Interviewer: Our target is a DUF2188 domain-containing protein from Pseudomonadaceae, possibly just one domain of it. The site spans helices and nearby loops, and the binder is an antibody Fv.

Target sequence: MWDESLTKRYHVSFVRDGREFEFEAEDESMSEARAWSHVARHLHIPTHDLRGYQKRYHTIRRNVEAHNVQDVSFRAVGAGD

Starting binder: VH: QVQLQESGPGLVKPSETLSLTCTVSGFSMSDNDIHWVRQAPGKGLEWLGVIDSIGDSDYNTPFTSRLTISVDTSKNQFSLKLSSVTAADTAVYYCARADDSYLDHWGQGTLVTVSS VL: EIVLTQSPDFQSVTPKEKVTITCRASQSVRPYLHWYQQKPDQSPKLLIKHASTLLSGIPSRFSGSGSGTDFTLTINSLEAEDAATYYCQQGESQRITFGQGTKLEIK

Computed backbone of the complex, before any changes:
């Protein structure tokens, strides 16, 4: 059970079809792999297989890339604003 | 503090099975794949395989018949077994944490010598 | 298998000079090319991810460039502590591979 008091907010950025996008995500911590998963959820690209297990991060990235997404990055809210 | 520590016997006899563990701490095992990489003395880095916390794995082609990588989440451990070893398997063995495509934290490595 | 070929295999360099190491991939690895430094008797250390992004704590004299198949690690004004072996690694495939390494020595 996640405690919202332990989550942080992040700006997540990506490029799709040559255009830049940014959205806010909440997570306990952030990494390259988690950022790709947040982009997948933001774009409604499945992150779980038919058994309900989360797909491997490499698979999630490849599925997101297949939607013409690239240059995924993140920063904590407040850093470099 | 992300940490990975390899452990196992330093000497293994030819034809026997090399068995190593990688104990991890400071991160959730479900967040990162773990790779095994080895380095023969004076040589370059050789990728052996990758595994996730569910046990989904992949191996470098020359090792598919001899190599098993496994995980025990209750012990925070990943394991490597390499069967039918020869002197060519003498190397420093590393486990490393991947963040998507790059290895951001490495264990200190453990030397395994295959000798009669 | 994606083969990474580094050049040169070995280089002896005078302090404060610029050093360039190249890595050529047998097929496109897009930006998923990473650089590691390995000092004697130590584990490899990630220097640069995604061809050009410097990790926190890495001196600014290190830089990386390239995309697709041709990549370069540059050390501007080499220091004695930079004597090490450098490896490129591709992460385009889940079956990652390393270049053969480039050993730098300081004269």
């Amino acid at each position: 059970m996640w405690d919202e008091s332990l989550t942080k907010r992040y700006h997540v950025s990506f490029v799709r079809d040559g255009r830049e996008f940014e959205f806010e995500a909440e997570d306990e911590s952030m990494s390259e792999a988690r950022a790709w998963s947040h982009v997948a959820r933001h774009l409604h690209i499945p992150t779980h297989d038919l058994r309900g297990y989360q797909k491997r991060y490499h698979t999630i990235r490849r599925n997101v890339e297949a939607h013409n997404v690239q240059d995924v990055s993140f920063r904590a809210v407040g850093a470099g604003d | 503090q992300v940490q990975l520590q390899e452990s196992g016997p330093g000497l293994v006899k030819p034809s026997e099975t090399l068995s190593l563990t990688c104990t991890v701490s400071g991160f959730s095992m479900s967040d990162n794949d773990i790779h095994w990489v080895r380095q023969a003395p004076g040589k370059g880095l050789e990728w052996l395989g990758v595994i996730d916390s569910i046990g989904d794995s992949d191996y470098n082609t020359p090792f598919t018949s001899r190599l098993t990588i496994s995980v025990d989440t209750s012990k925070n451990q990943f394991s490597l077994k390499l069967s039918s070893v020869t002197a060519a398997d003498t190397a420093v063995y590393y486990c490393a944490r991947a963040d998507d495509s790059y290895l951001d934290h490495w264990g200190q490595g453990t030397l395994v010598t295959v000798s009669s | 298998e994606i083969v990474l070929t580094q050049s040169p295999d070995f280089q002896s360099v005078t302090p404060k000079e610029k050093v360039t190491i190249t890595c050529r991939a047998s097929q496109s690895v897009r930006p998923y090319l990473h650089w590691y430094q390995q000092k004697p008797d130590q584990s490899p250390k990630l220097l640069i991810k995604h061809a050009s992004t410097l990790l926190s704590g890495i001196p600014s004299r290190f830089s990386g460039s390239g995309s697709g198949t041709d990549f370069t690690l540059t050390i501007n004004s080499l220091e004695a502590e930079d004597a090490a072996t450098y490896y490129c690694q591709q992460g385009e495939s889940q079956r990652i591979t390393f270049g053969q390494g480039t050993k730098l020595e300081i004269k």

Designer: HC and LC mark the binder's heavy and light chains, each numbered sequentially; residues without either label are the target's. All structures and outcomes here are computed rather than measured, so real binding may differ.

Interviewer: What does LC p.Ser93Thr do to predicted binding?

Designer: Decline. LC Ser93 in CDR-L3 only grazes His58, yet threonine leaves no reliable pose. Its extra methyl may crowd the loop. The start remains our baseline.

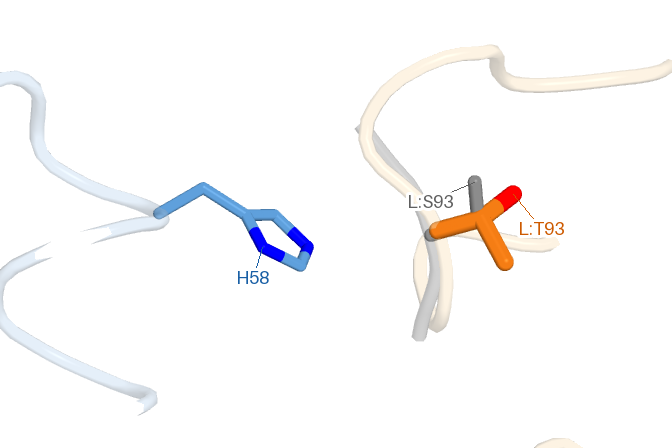
LC p.Ser93Thr beside His58, with the old side chain gray, the new one orange and target residues blue. Here and below, any dashes link polar atoms that lie close in one sampled model; the description keeps to bonds found in a majority of the models.

Interviewer: Rate HC p.Asp56Asn: helps, hurts, or neutral?

Designer: Neutral, as modelled. In CDR-H2, aspartate brushes Arg56, while asparagine rests against it. Closer packing may offset the lost charge, and the baseline stays.

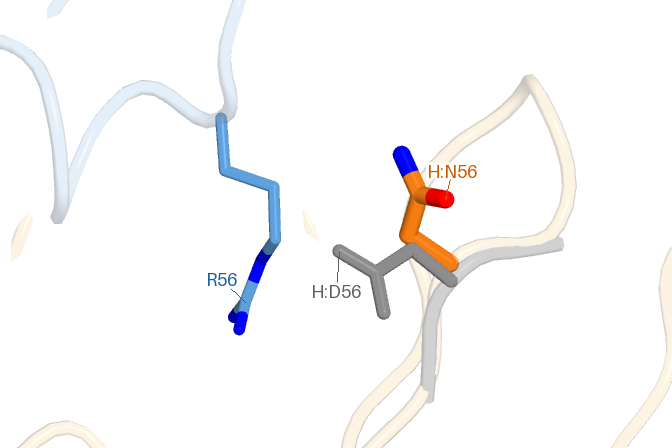
HC p.Asp56Asn beside Arg56.

Interviewer: Is HC p.Asp100Asn deleterious to binding?

Designer: No, it is predicted to be advantageous. This CDR-H3 aspartate forms a salt bridge with Arg61 but also presses against Ala33 and the acidic Glu32. Asparagine hydrogen-bonds to both Glu32 and Arg61, probably relieving repulsion. HC Tyr102 and LC His50 also gain hydrogen bonds to Glu32, although LC Arg30 loses its salt bridge with Glu65. This becomes the baseline.

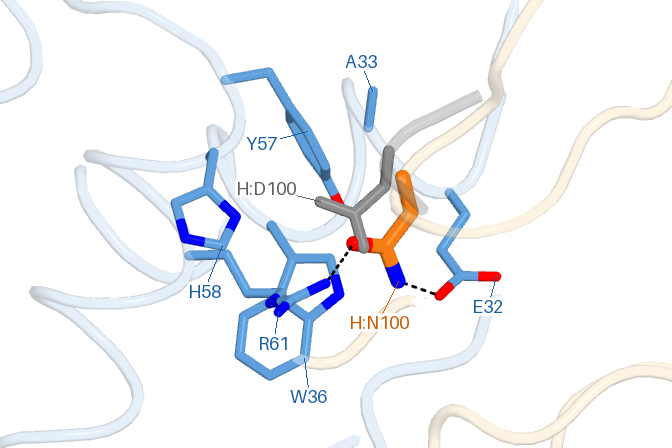
HC p.Asp100Asn among Glu32, Ala33 and Arg61.

Interviewer: Is HC p.Asn100Ser harmful or helpful to the complex?

Designer: Neither; the prediction is roughly neutral. Serine lies against Glu32 and Tyr57 without asparagine's hydrogen bonds, while salt bridges rearrange elsewhere. Asparagine stays.

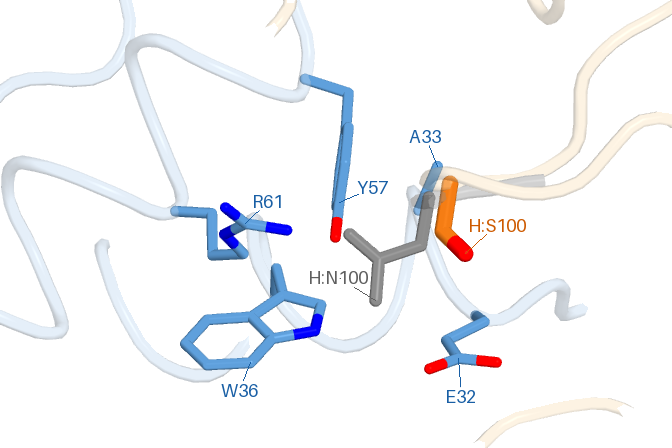
HC p.Asn100Ser among Glu32, Tyr57 and Arg61.

Interviewer: Give me the expected binding consequence of HC p.Asn100Gly.

Designer: Essentially none. Glycine gives up those same hydrogen bonds and merely skims Glu32, Ala33 and Tyr57. Since asparagine, serine and glycine fare alike, removing the negative charge probably matters more than any particular bond. The baseline keeps asparagine.

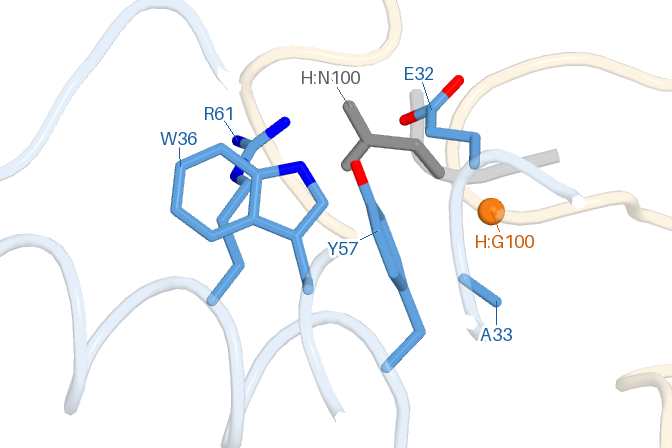
HC p.Asn100Gly among Glu32, Ala33 and Tyr57.

Interviewer: Does HC p.Asp99Leu help, hurt, or change nothing?

Designer: It hurts badly in the prediction. HC Asp99 in CDR-H3 sits against Ser31 and Glu32 and hydrogen-bonds to the backbone of Glu32 and Ala33. A carboxylate suits the exposed backbone amides where a helix begins. Leucine cannot accept such bonds, which may be why no dependable pose emerges. Aspartate stays.

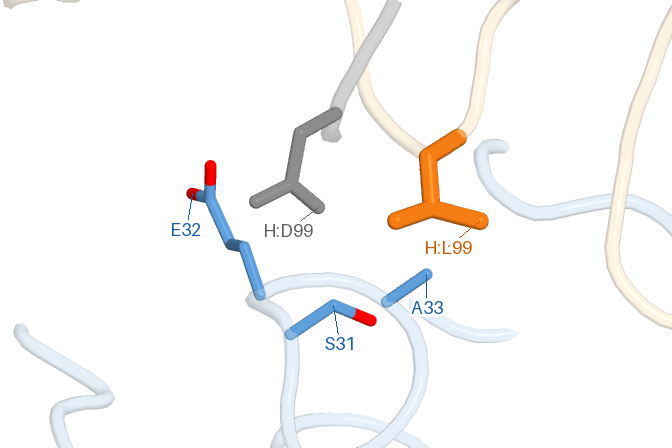
HC p.Asp99Leu beside Ser31, Glu32 and Ala33.

Interviewer: Is HC p.Tyr102Phe deleterious?

Designer: No, it is computed to be neutral. Without its hydroxyl, this CDR-H3 ring loses a hydrogen bond to Glu32 and hardly reaches it, while LC Glu92 gains a backbone hydrogen bond with Arg62. The hydroxyl seems dispensable, but the baseline is unchanged.

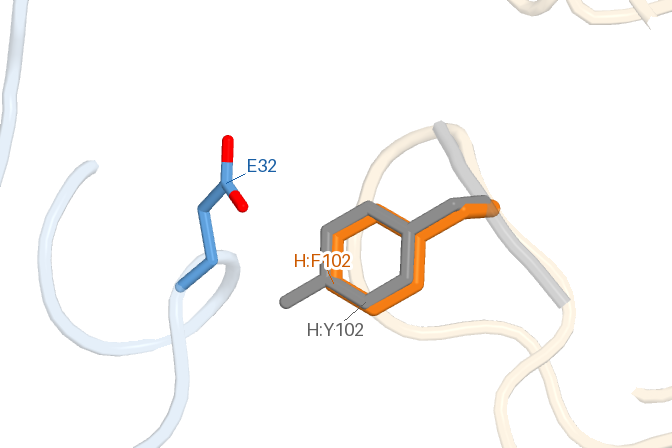
HC p.Tyr102Phe beside Glu32.

Interviewer: Is HC p.Val50Trp harmful or helpful?

Designer: Harmful, the model suggests. Valine in CDR-H2 scarcely meets Arg56. Tryptophan packs against it, but Arg56 loses its hydrogen bonds with HC Asp56 and LC Gln94. The bulky ring may displace more useful polar partners, so valine stays.

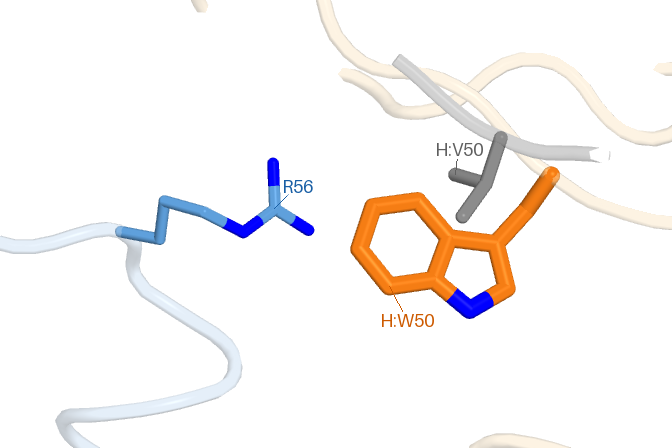
HC p.Val50Trp beside Arg56.

Interviewer: Briefly, what follows from LC p.His50Tyr?

Designer: A steep predicted decline. LC His50 in CDR-L2 hydrogen-bonds to Glu32, whereas the tyrosine design cannot be placed with confidence. The longer side chain may not fit among the residues surrounding that glutamate. Histidine stays.

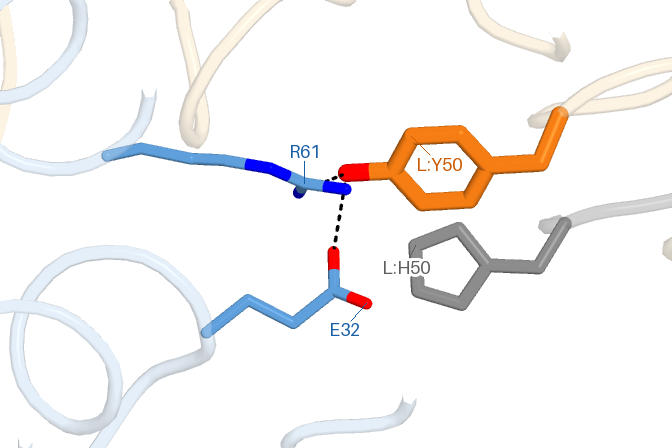
LC p.His50Tyr near Glu32 and Arg61.

Interviewer: How do you rate HC p.Ser57Tyr?

Designer: Neutral, by prediction. This CDR-H2 serine only brushes Arg56, and tyrosine finds no lasting contact. HC Asp56 loses its backbone hydrogen bond with Arg56 at little apparent cost. The baseline holds.

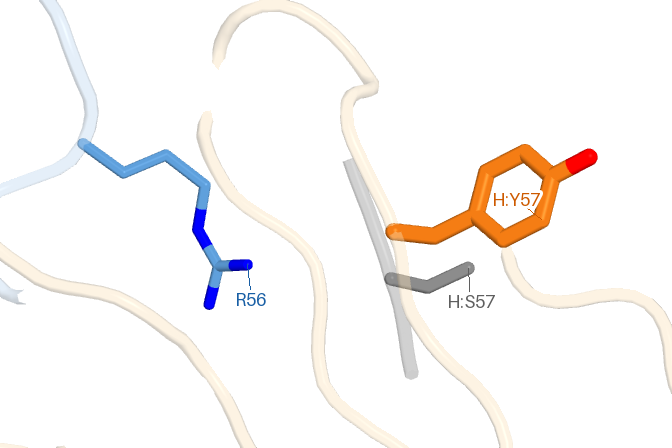
HC p.Ser57Tyr near Arg56.

Interviewer: Is HC p.Asp31Gly deleterious to binding?

Designer: No, it is expected to be advantageous. The CDR-H1 aspartate forms a salt bridge with Arg34, while glycine makes no persistent contact. LC Arg30 regains its bridge to Glu65, but those from HC Asp33 to Arg56 and LC Glu92 to Arg62 disappear. The contacts do not explain the gain, though glycine might let the loop relax. This is the new baseline.

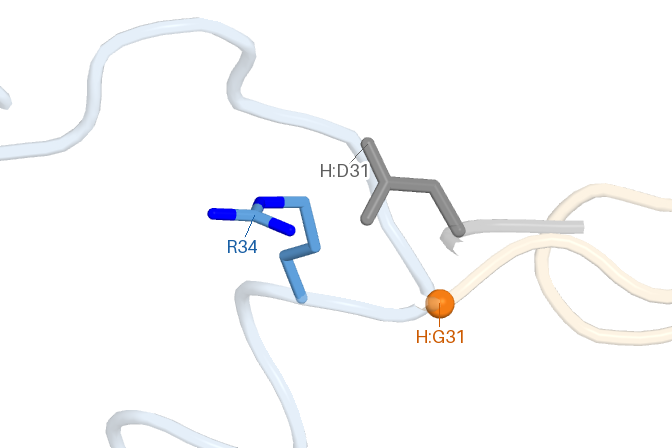
HC p.Asp31Gly beside Arg34.

Interviewer: Is HC p.Asp99Tyr harmful or helpful to the complex?

Designer: Very harmful, as modelled. Aspartate holds the backbone of Glu32 and Ala33; tyrosine, like leucine, yields no trustworthy pose. Both results suggest a need for a compact hydrogen-bond acceptor, and aspartate is retained.

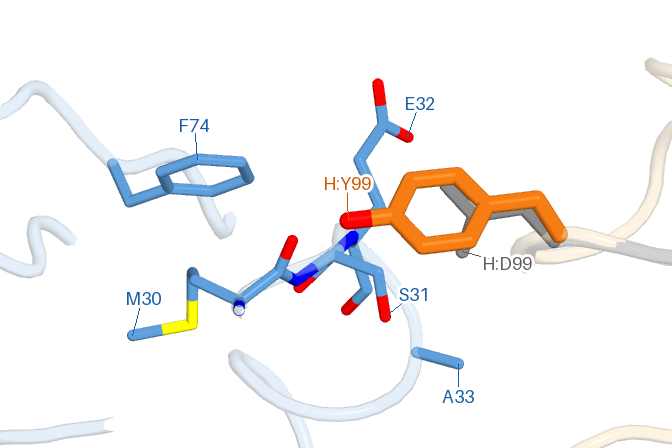
HC p.Asp99Tyr laid onto the baseline's pose, near Ser31, Glu32 and Ala33.

Interviewer: A verdict on the predicted effect of LC p.Gln94Asp?

Designer: Improvement. Glutamine in CDR-L3 hydrogen-bonds to Arg56 and meets His58 through packing and a backbone bond. Aspartate nestles against both and forms a salt bridge with Arg56. That charge pairing plausibly outweighs the backbone bond that HC Asp56 loses with the same arginine. The mutation joins the baseline.

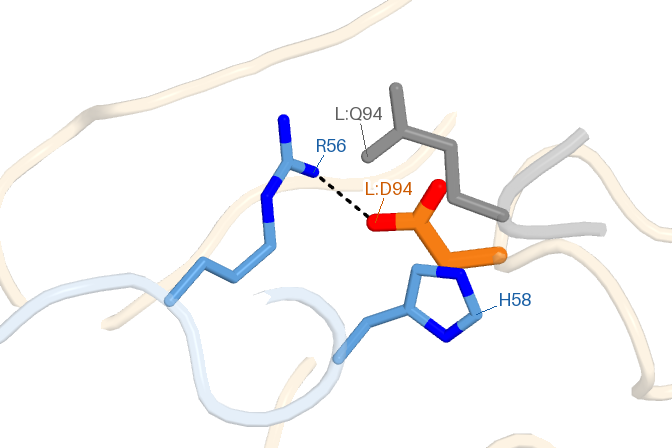
LC p.Gln94Asp beside Arg56 and His58.

Interviewer: Rate LC p.Gly91Trp: helps, hurts, or neutral?

Designer: It is predicted to hurt severely. Tryptophan keeps this CDR-L3 glycine's backbone hydrogen bond to Arg61 and adds packing against His58. However, LC Asp94 loses its His58 packing and Arg56 salt bridge, and LC Arg30 loses its bridge to Glu65. The ring seems to wedge neighbours away from their partners. Glycine stays.

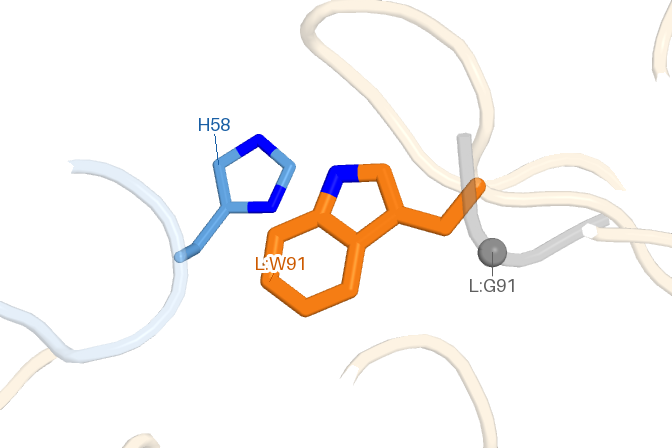
LC p.Gly91Trp beside His58.

Interviewer: Is HC p.Gly31Asp deleterious?

Designer: Yes, strongly so in the prediction. In the current baseline, glycine lightly touches Ser31, Ala33, Arg34 and Tyr57. Aspartate restores the Arg34 salt bridge, but Glu32 loses its hydrogen bond with HC Asn100, packing with HC Tyr102 and salt bridge with LC Lys49, and lies close to the like-charged HC Asp99. Reaching Arg34 may pull the binder out of register around Glu32. Glycine is kept.

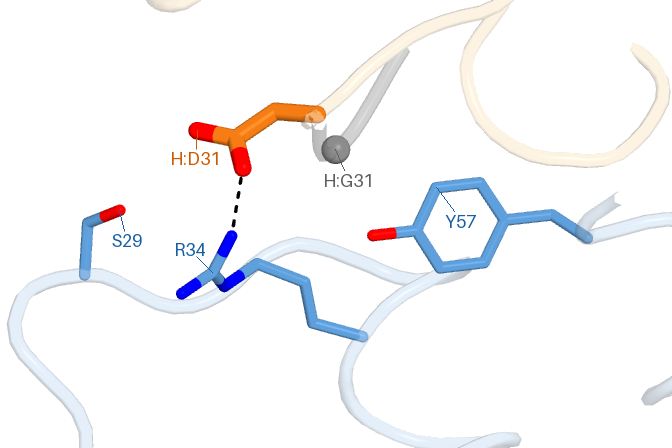
HC p.Gly31Asp near Ser29, Arg34 and Tyr57.

Interviewer: Which design comes out best overall?

Designer: The one combining HC p.Asp31Gly, HC p.Asp100Asn and LC p.Gln94Asp. It is predicted to be far better than the start, with a confidently modelled interface.

Final binder: VH: QVQLQESGPGLVKPSETLSLTCTVSGFSMSGNDIHWVRQAPGKGLEWLGVIDSIGDSDYNTPFTSRLTISVDTSKNQFSLKLSSVTAADTAVYYCARADNSYLDHWGQGTLVTVSS VL: EIVLTQSPDFQSVTPKEKVTITCRASQSVRPYLHWYQQKPDQSPKLLIKHASTLLSGIPSRFSGSGSGTDFTLTINSLEAEDAATYYCQQGESDRITFGQGTKLEIK

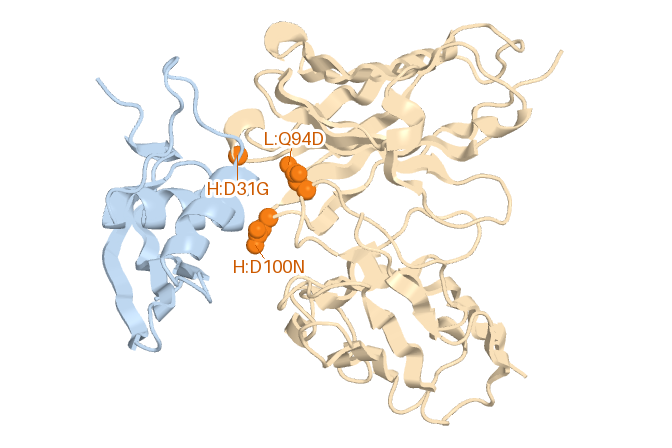
The final complex, with the target pale blue, the binder pale orange and side chains that differ from the start as orange spheres.

Interviewer: What does this target want from a binder?

Designer: The predictions favor a closely fitted polar interface. HC Asp99 holds the backbone of Glu32 and Ala33, while LC His50 and LC Lys49 engage Glu32. HC position 100 does best uncharged, and HC position 102 accepts tyrosine or phenylalanine. Arg56 suits aspartate at LC position 94, while LC Arg30 and LC Tyr32 meet Glu65. Glycine is preferred over the alternatives tried at HC position 31 and LC position 91.

They disfavor aspartate at HC positions 31 and 100, even though it forms salt bridges there, and leucine or tyrosine at HC position 99. They also argue against added bulk at HC position 50 and LC positions 50, 91 and 93, where larger side chains appear to disturb the polar network.